# Editing a minibinder against the mRNA interferase YoeB

This site on YoeB, a putative bacterial mRNA interferase, posed a mixed chemical problem. A strand offered backbone groups for hydrogen bonding, while the helices beside it set aromatic and aliphatic side chains among charged and polar ones. A 65-residue minibinder had to accommodate all of them on one small surface. All structures and binding effects described here were computed, and none was measured.

Target sequence: MKLVWTLSSWDDYEFWQRTDARMVEKINDLIRNAKRTPFAGLGKPEPLKGDMAGYWSRRITAEHRFVYRVSGSGSEQRLEVIQCRFHYQ

Starting binder: NDEDNIEEVVVIDEHAAGGEPEVAATVKYNKKTGEIVSKRKPSAISKKSFLAVLRFVYLAYIKSQ

Co-folded model of the target and the binder:
Amino acid sequence: MKLVWTLSSWDDYEFWQRTDARMVEKINDLIRNAKRTPFAGLGKPEPLKGDMAGYWSRRITAEHRFVYRVSGSGSEQRLEVIQCRFHYQ
Amino acid sequence: NDEDNIEEVVVIDEHAAGGEPEVAATVKYNKKTGEIVSKRKPSAISKKSFLAVLRFVYLAYIKSQ
Repeated sequence: MKLVWTLSSWDDYEFWQRTDARMVEKINDLIRNAKRTPFAGLGKPEPLKGDMAGYWSRRITAEHRFVYRVSGSGSEQRLEVIQCRFHYQ
Repeated sequence: NDEDNIEEVVVIDEHAAGGEPEVAATVKYNKKTGEIVSKRKPSAISKKSFLAVLRFVYLAYIKSQ
């Protein structure tokens, strides 16, 4: 499964790389788990609604969410990271 | 074979000047060995951001051990 970041979600990840290595490790664990089981497992995955329908959220901490989408099929399946800092909406 | 273990990380510039999303960086690595197989920085991502992509690959490799 291909891992895809946006510049926005990559900025979130770089923020954690320079400020809090514990958050980086949590996010890496979420990515690995989401690759194995996209819609279940670590961080209480839940589907988002409204303008974010089609995206999923997992908890990093109380204040921060890992927002992602799974698209494509087979060898072209992608895990798209949309956000990994702050709460959505 | 080794190609079965190749993973890809892509960074997308969703607000590229042309209005269409563009690939900002691509890294392919062997998820078993951690070896970087190929890397490309085709557009607006900084050298610092590109090095952070490489750091992500290293951390993913270490954590998979």

In the starting model, the binder's first strand paired with YoeB's strand, with E8, V10 and I12 making backbone hydrogen bonds along the target's L3, W5 and L7. The binder's helix lay across target residues W10, Y13, E14, I31 and R32. Each round edited the best design so far, called the template, and was compared with it. Edited residues always belong to the binder.

## Round 1: V53->A + R55->E + L59->V

All three edits fell in the helix, where V53 rested on YoeB's W10, and R55 and L59 only grazed its Q17 and N28, respectively. The ranking was essentially unchanged, and the starting design remained the template.

A53 now hardly reached the tryptophan, while E55 and V59 stayed peripheral. Elsewhere, V11 lost its packing on target W5, S49 its hydrogen bond to target E14, and K63 its contact with target R32. The contacts did not explain why these losses cost so little.

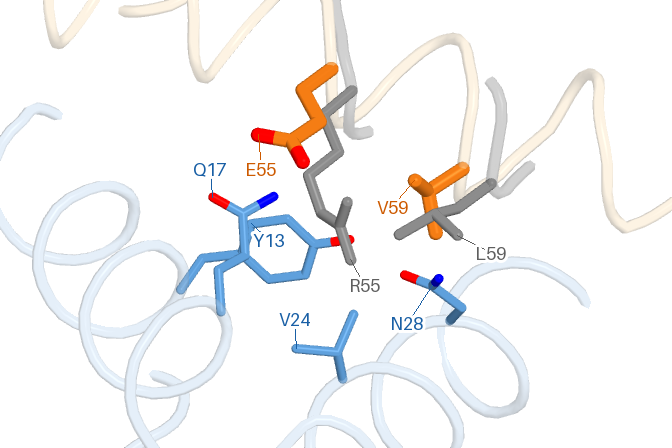
L59->V and R55->E, with old side chains in gray, new ones in orange, and target residues Y13, Q17, V24 and N28 in blue. These views use one predicted model apiece and draw its polar contacts as dashes; some don't hold up in repeat predictions, and the text doesn't count them.

## Round 2: F56->D

Aspartate replaced a helix phenylalanine that lay against YoeB's L3, Y13 and I31. The variant ranked worse and was dropped. It could not be placed confidently on the target, probably because a short carboxylate cannot cover a nonpolar patch and is costly to strip of water.

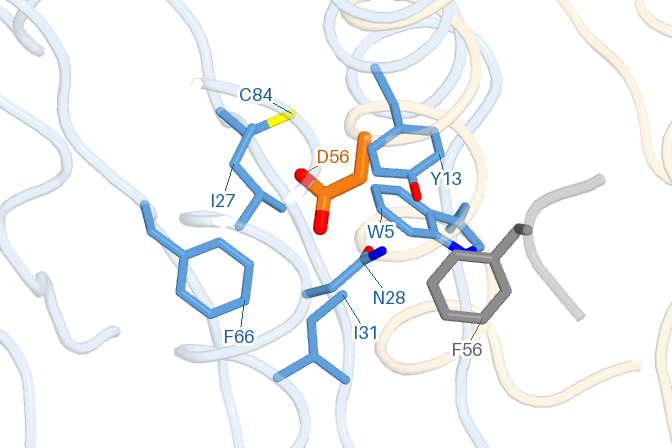
F56->D laid onto the earlier design's pose, with target residues including W5, Y13, N28 and I31.

## Round 3: Y29->E

Y29, in the binder's second strand, only brushed YoeB's K35. Changing it to glutamate had a negative predicted effect, so the tyrosine stayed.

No reliable binding pose emerged. An acid near a lysine can form a salt bridge, but the tyrosine may have been supporting the binder's own fold. Its marginal target contact did not account for the result.

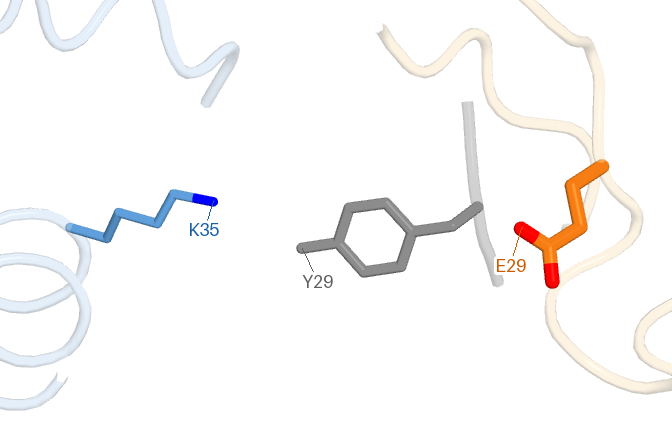
Y29->E overlaid on the earlier design's pose, beside target K35.

## Round 4: V11->Y

This edit enlarged a first-strand valine that sat against YoeB's W5, L7 and W10. The design ranked worse than the template and was set aside. Its placement was uncertain. Valine suits a strand and fits compact spaces, whereas a tyrosine ring may have crowded the tryptophans and disturbed the strand pairing.

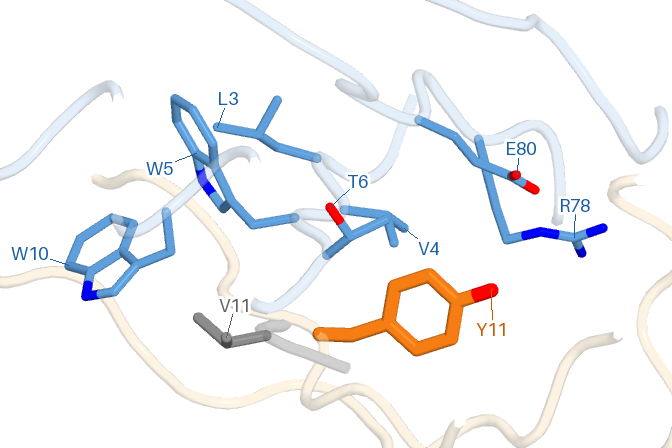
V11->Y among target residues including L3, W5, T6 and W10.

## Round 5: E8->P

Proline was substituted for E8, a first-strand residue that packed against YoeB's K2, formed a salt bridge with it, and hydrogen-bonded backbone to backbone with its L3. The predicted effect was negative, and E8 was retained.

The model gave no dependable pose. Proline lacks both a charge and a backbone amide hydrogen, so it could have undermined the salt bridge and the strand pairing together.

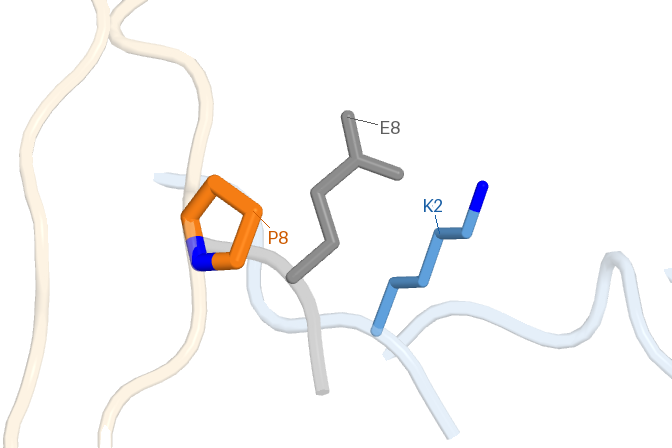
E8->P next to target K2.

## Round 6: E14->D + K48->F + S49->N

The binder's loop residue E14 touched YoeB's T6 and hydrogen-bonded to the backbone of its L7. In the helix, K48 skimmed the target's own E14, while S49 hydrogen-bonded to that glutamate and, through its backbone, to target W10. Together the edits ranked worse, and none was kept.

The new contacts could not be read with confidence. A shorter acid, an exposed aromatic ring or a bulkier replacement for serine could each have been responsible.

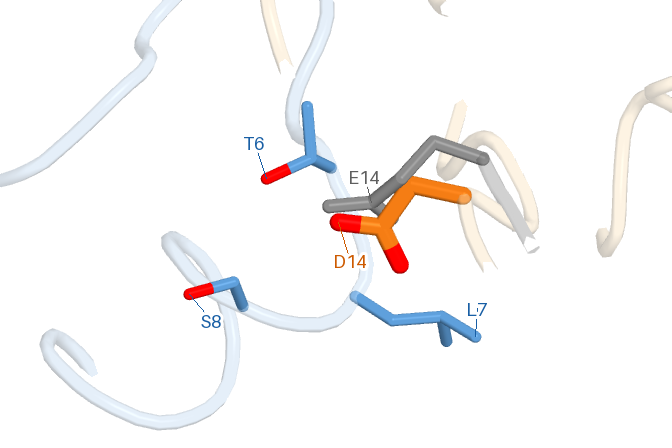
The binder's E14->D near target T6, L7 and S8.

## Round 7: A60->L

A60, toward the end of the helix, had no consistent contact with YoeB. With leucine there, the design ranked far better and became the template.

L60 packed against the target's R32, although A52 lost its packing on target W10. Arginine has a hydrocarbon stretch below its charged tip, and leucine probably reached this nonpolar surface across a gap that alanine could not span.

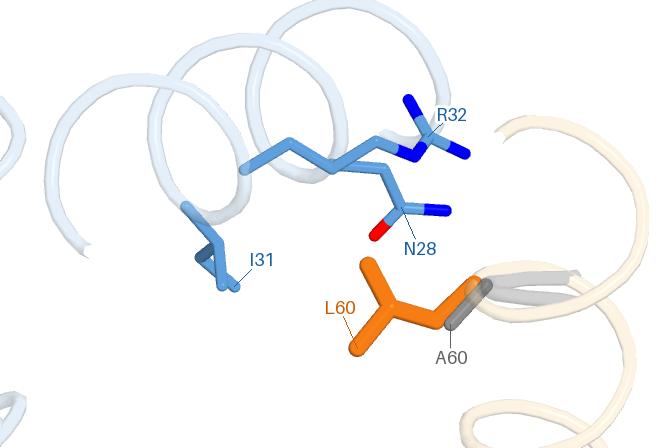
A60->L facing target N28, I31 and R32.

## Round 8: S49->D

In the new template, the helix residue S49 hydrogen-bonded to YoeB's W10 and E14. Aspartate had a strongly negative predicted effect and was not carried forward.

The variant lacked a convincing pose. A serine hydroxyl can donate a hydrogen bond to glutamate, whereas aspartate normally cannot, and its charge would likely repel the target's acid.

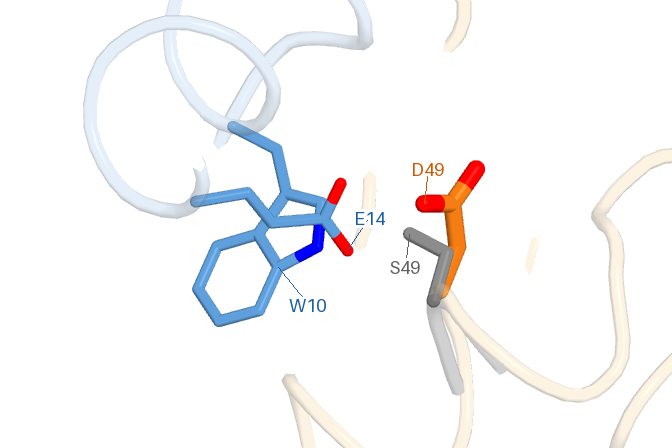
S49->D placed on the earlier design's pose, with target W10 and E14.

## Round 9: F56->L

Leucine replaced F56, whose ring by now contacted YoeB's L3, W5, W10, Y13 and I31. The predicted effect was positive, and L56 joined L60 in the template.

Leucine kept the packing on target W5, W10 and Y13 but gave up L3 and I31. Meanwhile, A52 regained its contact with target W10 and made a backbone hydrogen bond to target Q17. A smaller side chain that was still hydrophobic may have let the helix settle more comfortably, even though the residue itself touched less.

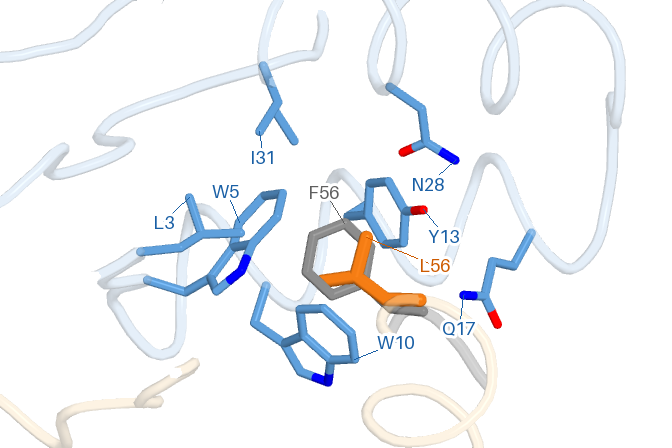
F56->L surrounded by target residues including L3, W5, W10, Y13 and I31.

## Round 10: A52->S

This edit added a hydroxyl to A52, a helix residue that packed on YoeB's W10 and E14 and bonded through its backbone to target Q17. The variant ranked about level with the template, which kept its alanine.

Serine preserved those contacts and added a side-chain hydrogen bond to target Q17. The new bond may only have repaid the cost of taking the hydroxyl out of water.

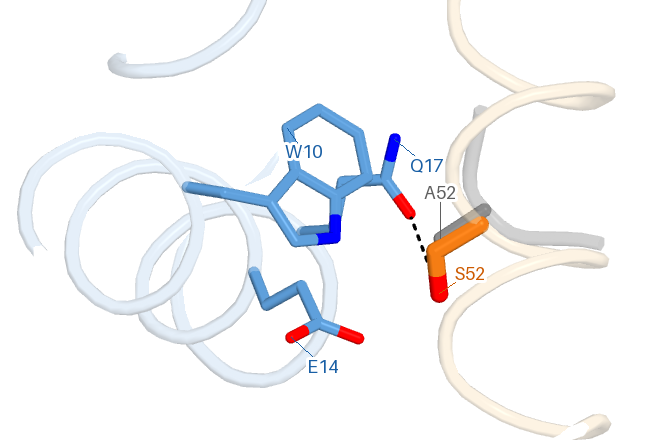
A52->S beside target W10, E14 and Q17.

## Round 11: E7->R

E7, in the first strand, formed a salt bridge with YoeB's K35. Reversing its charge made the design rank worse, so glutamate remained. R7 found no lasting partner on the target. The likely cause was the lost attraction, perhaps compounded by repulsion between arginine and lysine.

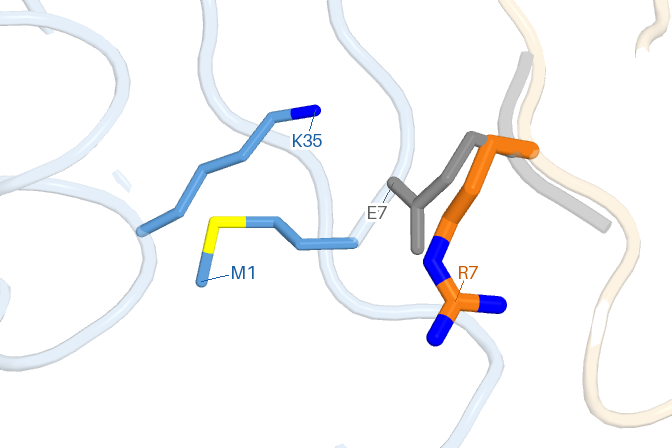
E7->R with target M1 and K35.

## Round 12: L56->R

Arginine took the place of the helix leucine that lay against YoeB's W5, W10 and Y13. This design ranked far worse and was discarded.

No trustworthy pose was found. Arginine can stack on aromatic rings, but here its length and the burial of its charge probably outweighed any such benefit.

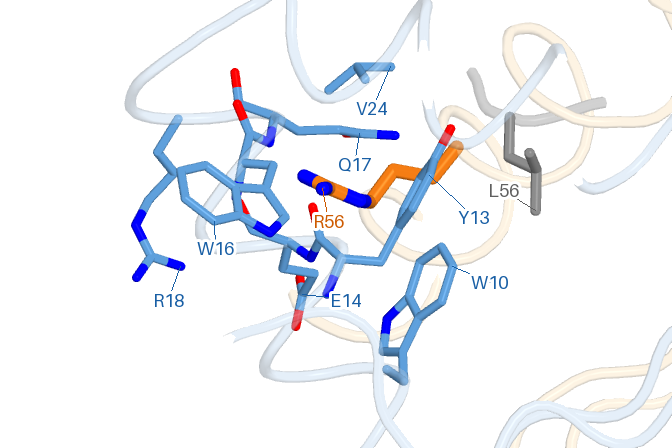
L56->R superimposed on the earlier design's pose, near target residues including W10, Y13, E14 and Q17.

## Round 13: L56->D

The same leucine, with the same aromatic partners, was next changed to aspartate. The predicted effect was strongly negative, leaving the template unchanged. The binder again had no well-defined placement. With both charges disfavored, the position appeared to need nonpolar surface.

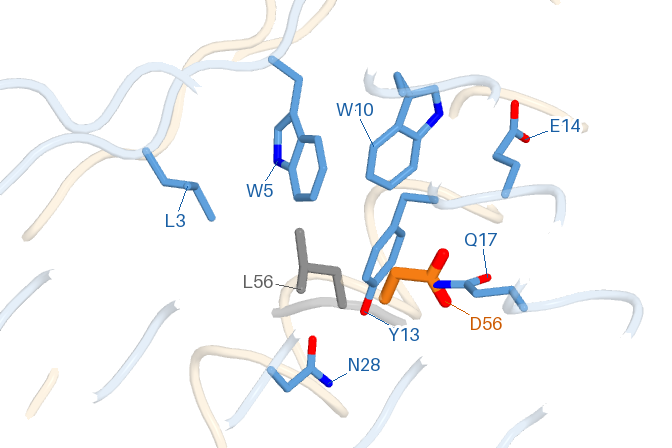
L56->D laid onto the earlier design's pose, among target residues including W5, W10 and Y13.

## Round 14: L56->I

This round exchanged L56 for its isomer, moving the branch point of the side chain that met YoeB's W5, W10 and Y13. Isoleucine ranked far worse, and leucine was kept.

I56 still touched the same aromatic residues, but A52 lost its backbone hydrogen bond to target Q17, and L60 lost the packing it had by then on target N28. Branching next to the backbone may have shifted the helix, which suggested that shape mattered here as well as hydrophobicity.

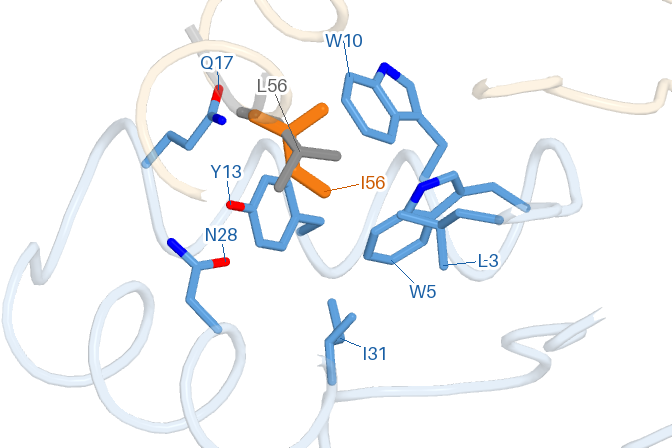
L56->I with target residues including W5, W10, Y13, Q17 and N28.

## Round 15: V10->E

V10, in the first strand, leaned on YoeB's K2 and made backbone hydrogen bonds with its L3 and W5. Glutamate produced a large negative predicted effect and was not adopted.

The complex could not be modelled with confidence. Although an acid might have paired with the lysine, glutamate favors strand geometry less than valine does, so the backbone pairing may have suffered.

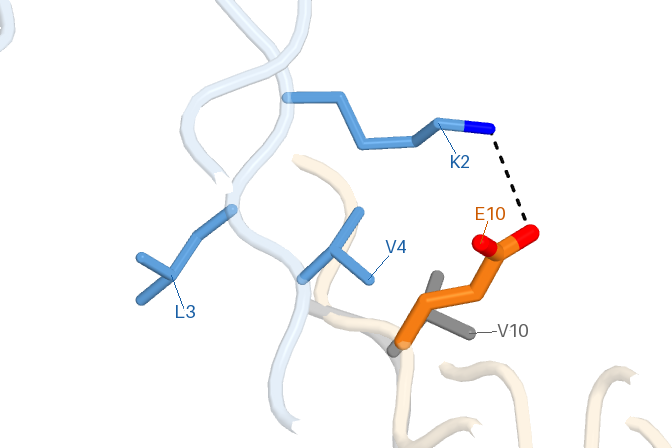
V10->E alongside target K2, L3 and V4.

## Round 16: V11->A + V53->L + L56->R

All three original residues touched YoeB's W10, V11 from the strand and V53 and L56 from the helix. V11 also met target W5 and L7, and L56 met target W5 and Y13. The combination ranked far worse, and the template stood.

There was no reliable pose to inspect. L56->R alone had been enough for a large drop in round 12, so this result said little about the other two edits.

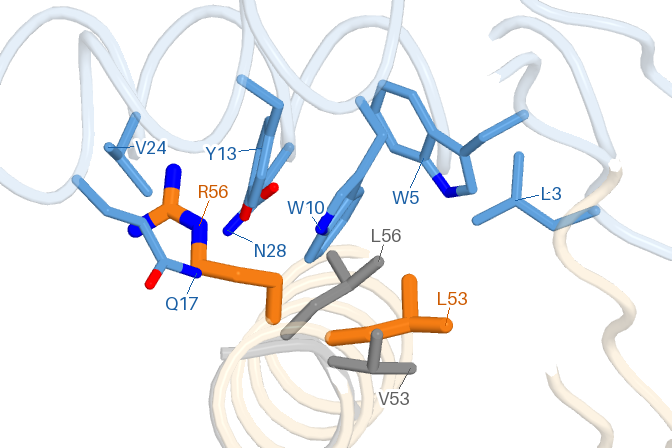
L56->R and V53->L overlaid on the earlier design's pose, with target residues including W5, W10 and Y13.

## Round 17: S38->I + K48->E + A52->S

Neither S38, in the third strand, nor K48, in the helix, had a steady target contact in the template. A52 packed on YoeB's W10 and E14 and made its backbone hydrogen bond to target Q17. The design ranked better, and all three edits entered the template.

I38 still had no regular contact, and E48 only grazed target E14. S52 kept alanine's contacts and added side-chain hydrogen bonds to target E14 and Q17. Elsewhere, the backbone of L59 gained a hydrogen bond to target R32, a close approach between K63 and that like-charged arginine disappeared, and V10 stopped packing on target K2.

The richer hydrogen bonding may have helped, but A52->S alone had been neutral on the same template. The gain therefore seemed to require at least one of the other edits, and no single edit could be credited.

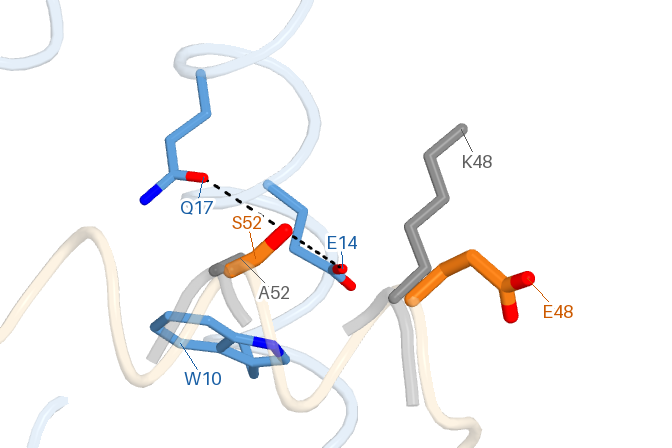
A52->S and K48->E near target W10, E14 and Q17.

## Round 18: L60->A

This edit restored the original alanine at a helix position where leucine now packed against YoeB's N28, I31 and R32. The predicted effect was strongly negative, so L60 stayed.

Alanine scarcely reached target R32. R55 also lost its packing on target Q17, and L59 its backbone hydrogen bond to target R32. A backbone hydrogen bond from S49 to target W10 and packing of L56 on target L3 appeared but did not compensate. Together with round 7, this suggested that leucine anchored this end of the helix.

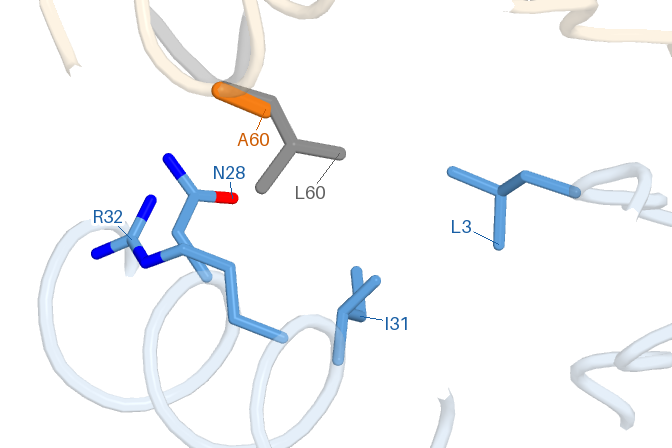
L60->A with target L3, N28, I31 and R32.

## The best design

The template from round 17 was the best overall, carrying S38->I + K48->E + A52->S + F56->L + A60->L. It ranked far better than the starting binder, and its interface was predicted with confidence.

Final binder: NDEDNIEEVVVIDEHAAGGEPEVAATVKYNKKTGEIVIKRKPSAISKESFLSVLRLVYLLYIKSQ

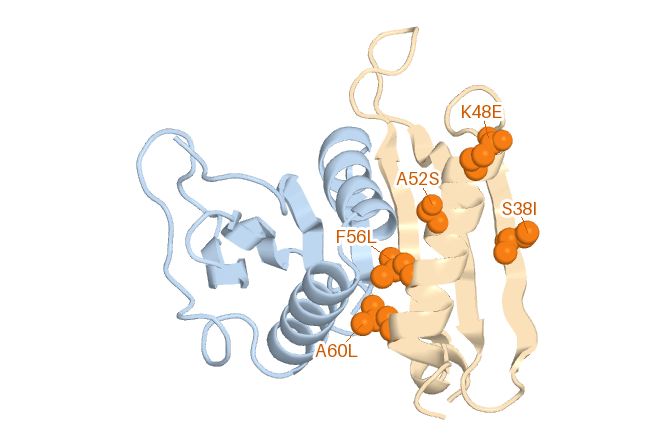
The whole final complex, with the target in pale blue, the binder in pale orange and side chains that differ from the start as orange spheres.

## What YoeB wants from a binder

The predictions favored a regular strand, with binder positions 8, 10 and 12 bonded to the backbone of YoeB's L3, W5 and L7. Valine was preferred over glutamate at position 10, and over tyrosine at position 11, which faced the target's tryptophans. Glutamates at positions 7 and 8 complemented target K35 and K2.

On the helix, the predictions most clearly favored two leucines. L56 fitted the target's aromatic W5, W10 and Y13 better than phenylalanine and far better than isoleucine, while L60 had the reach to cover target N28, I31 and R32. Serines at positions 49 and 52 supplied hydrogen bonds around target W10, E14 and Q17, although S52 was part of an improvement only alongside I38 and E48.

For predicted binding, the changes most worth avoiding were a charge or isoleucine at binder position 56, alanine at 60, aspartate at 49 and glutamate at 10. Arginine at 7, proline at 8 and tyrosine at 11 were also disfavored, as was glutamate in place of Y29, even though that residue hardly met the target.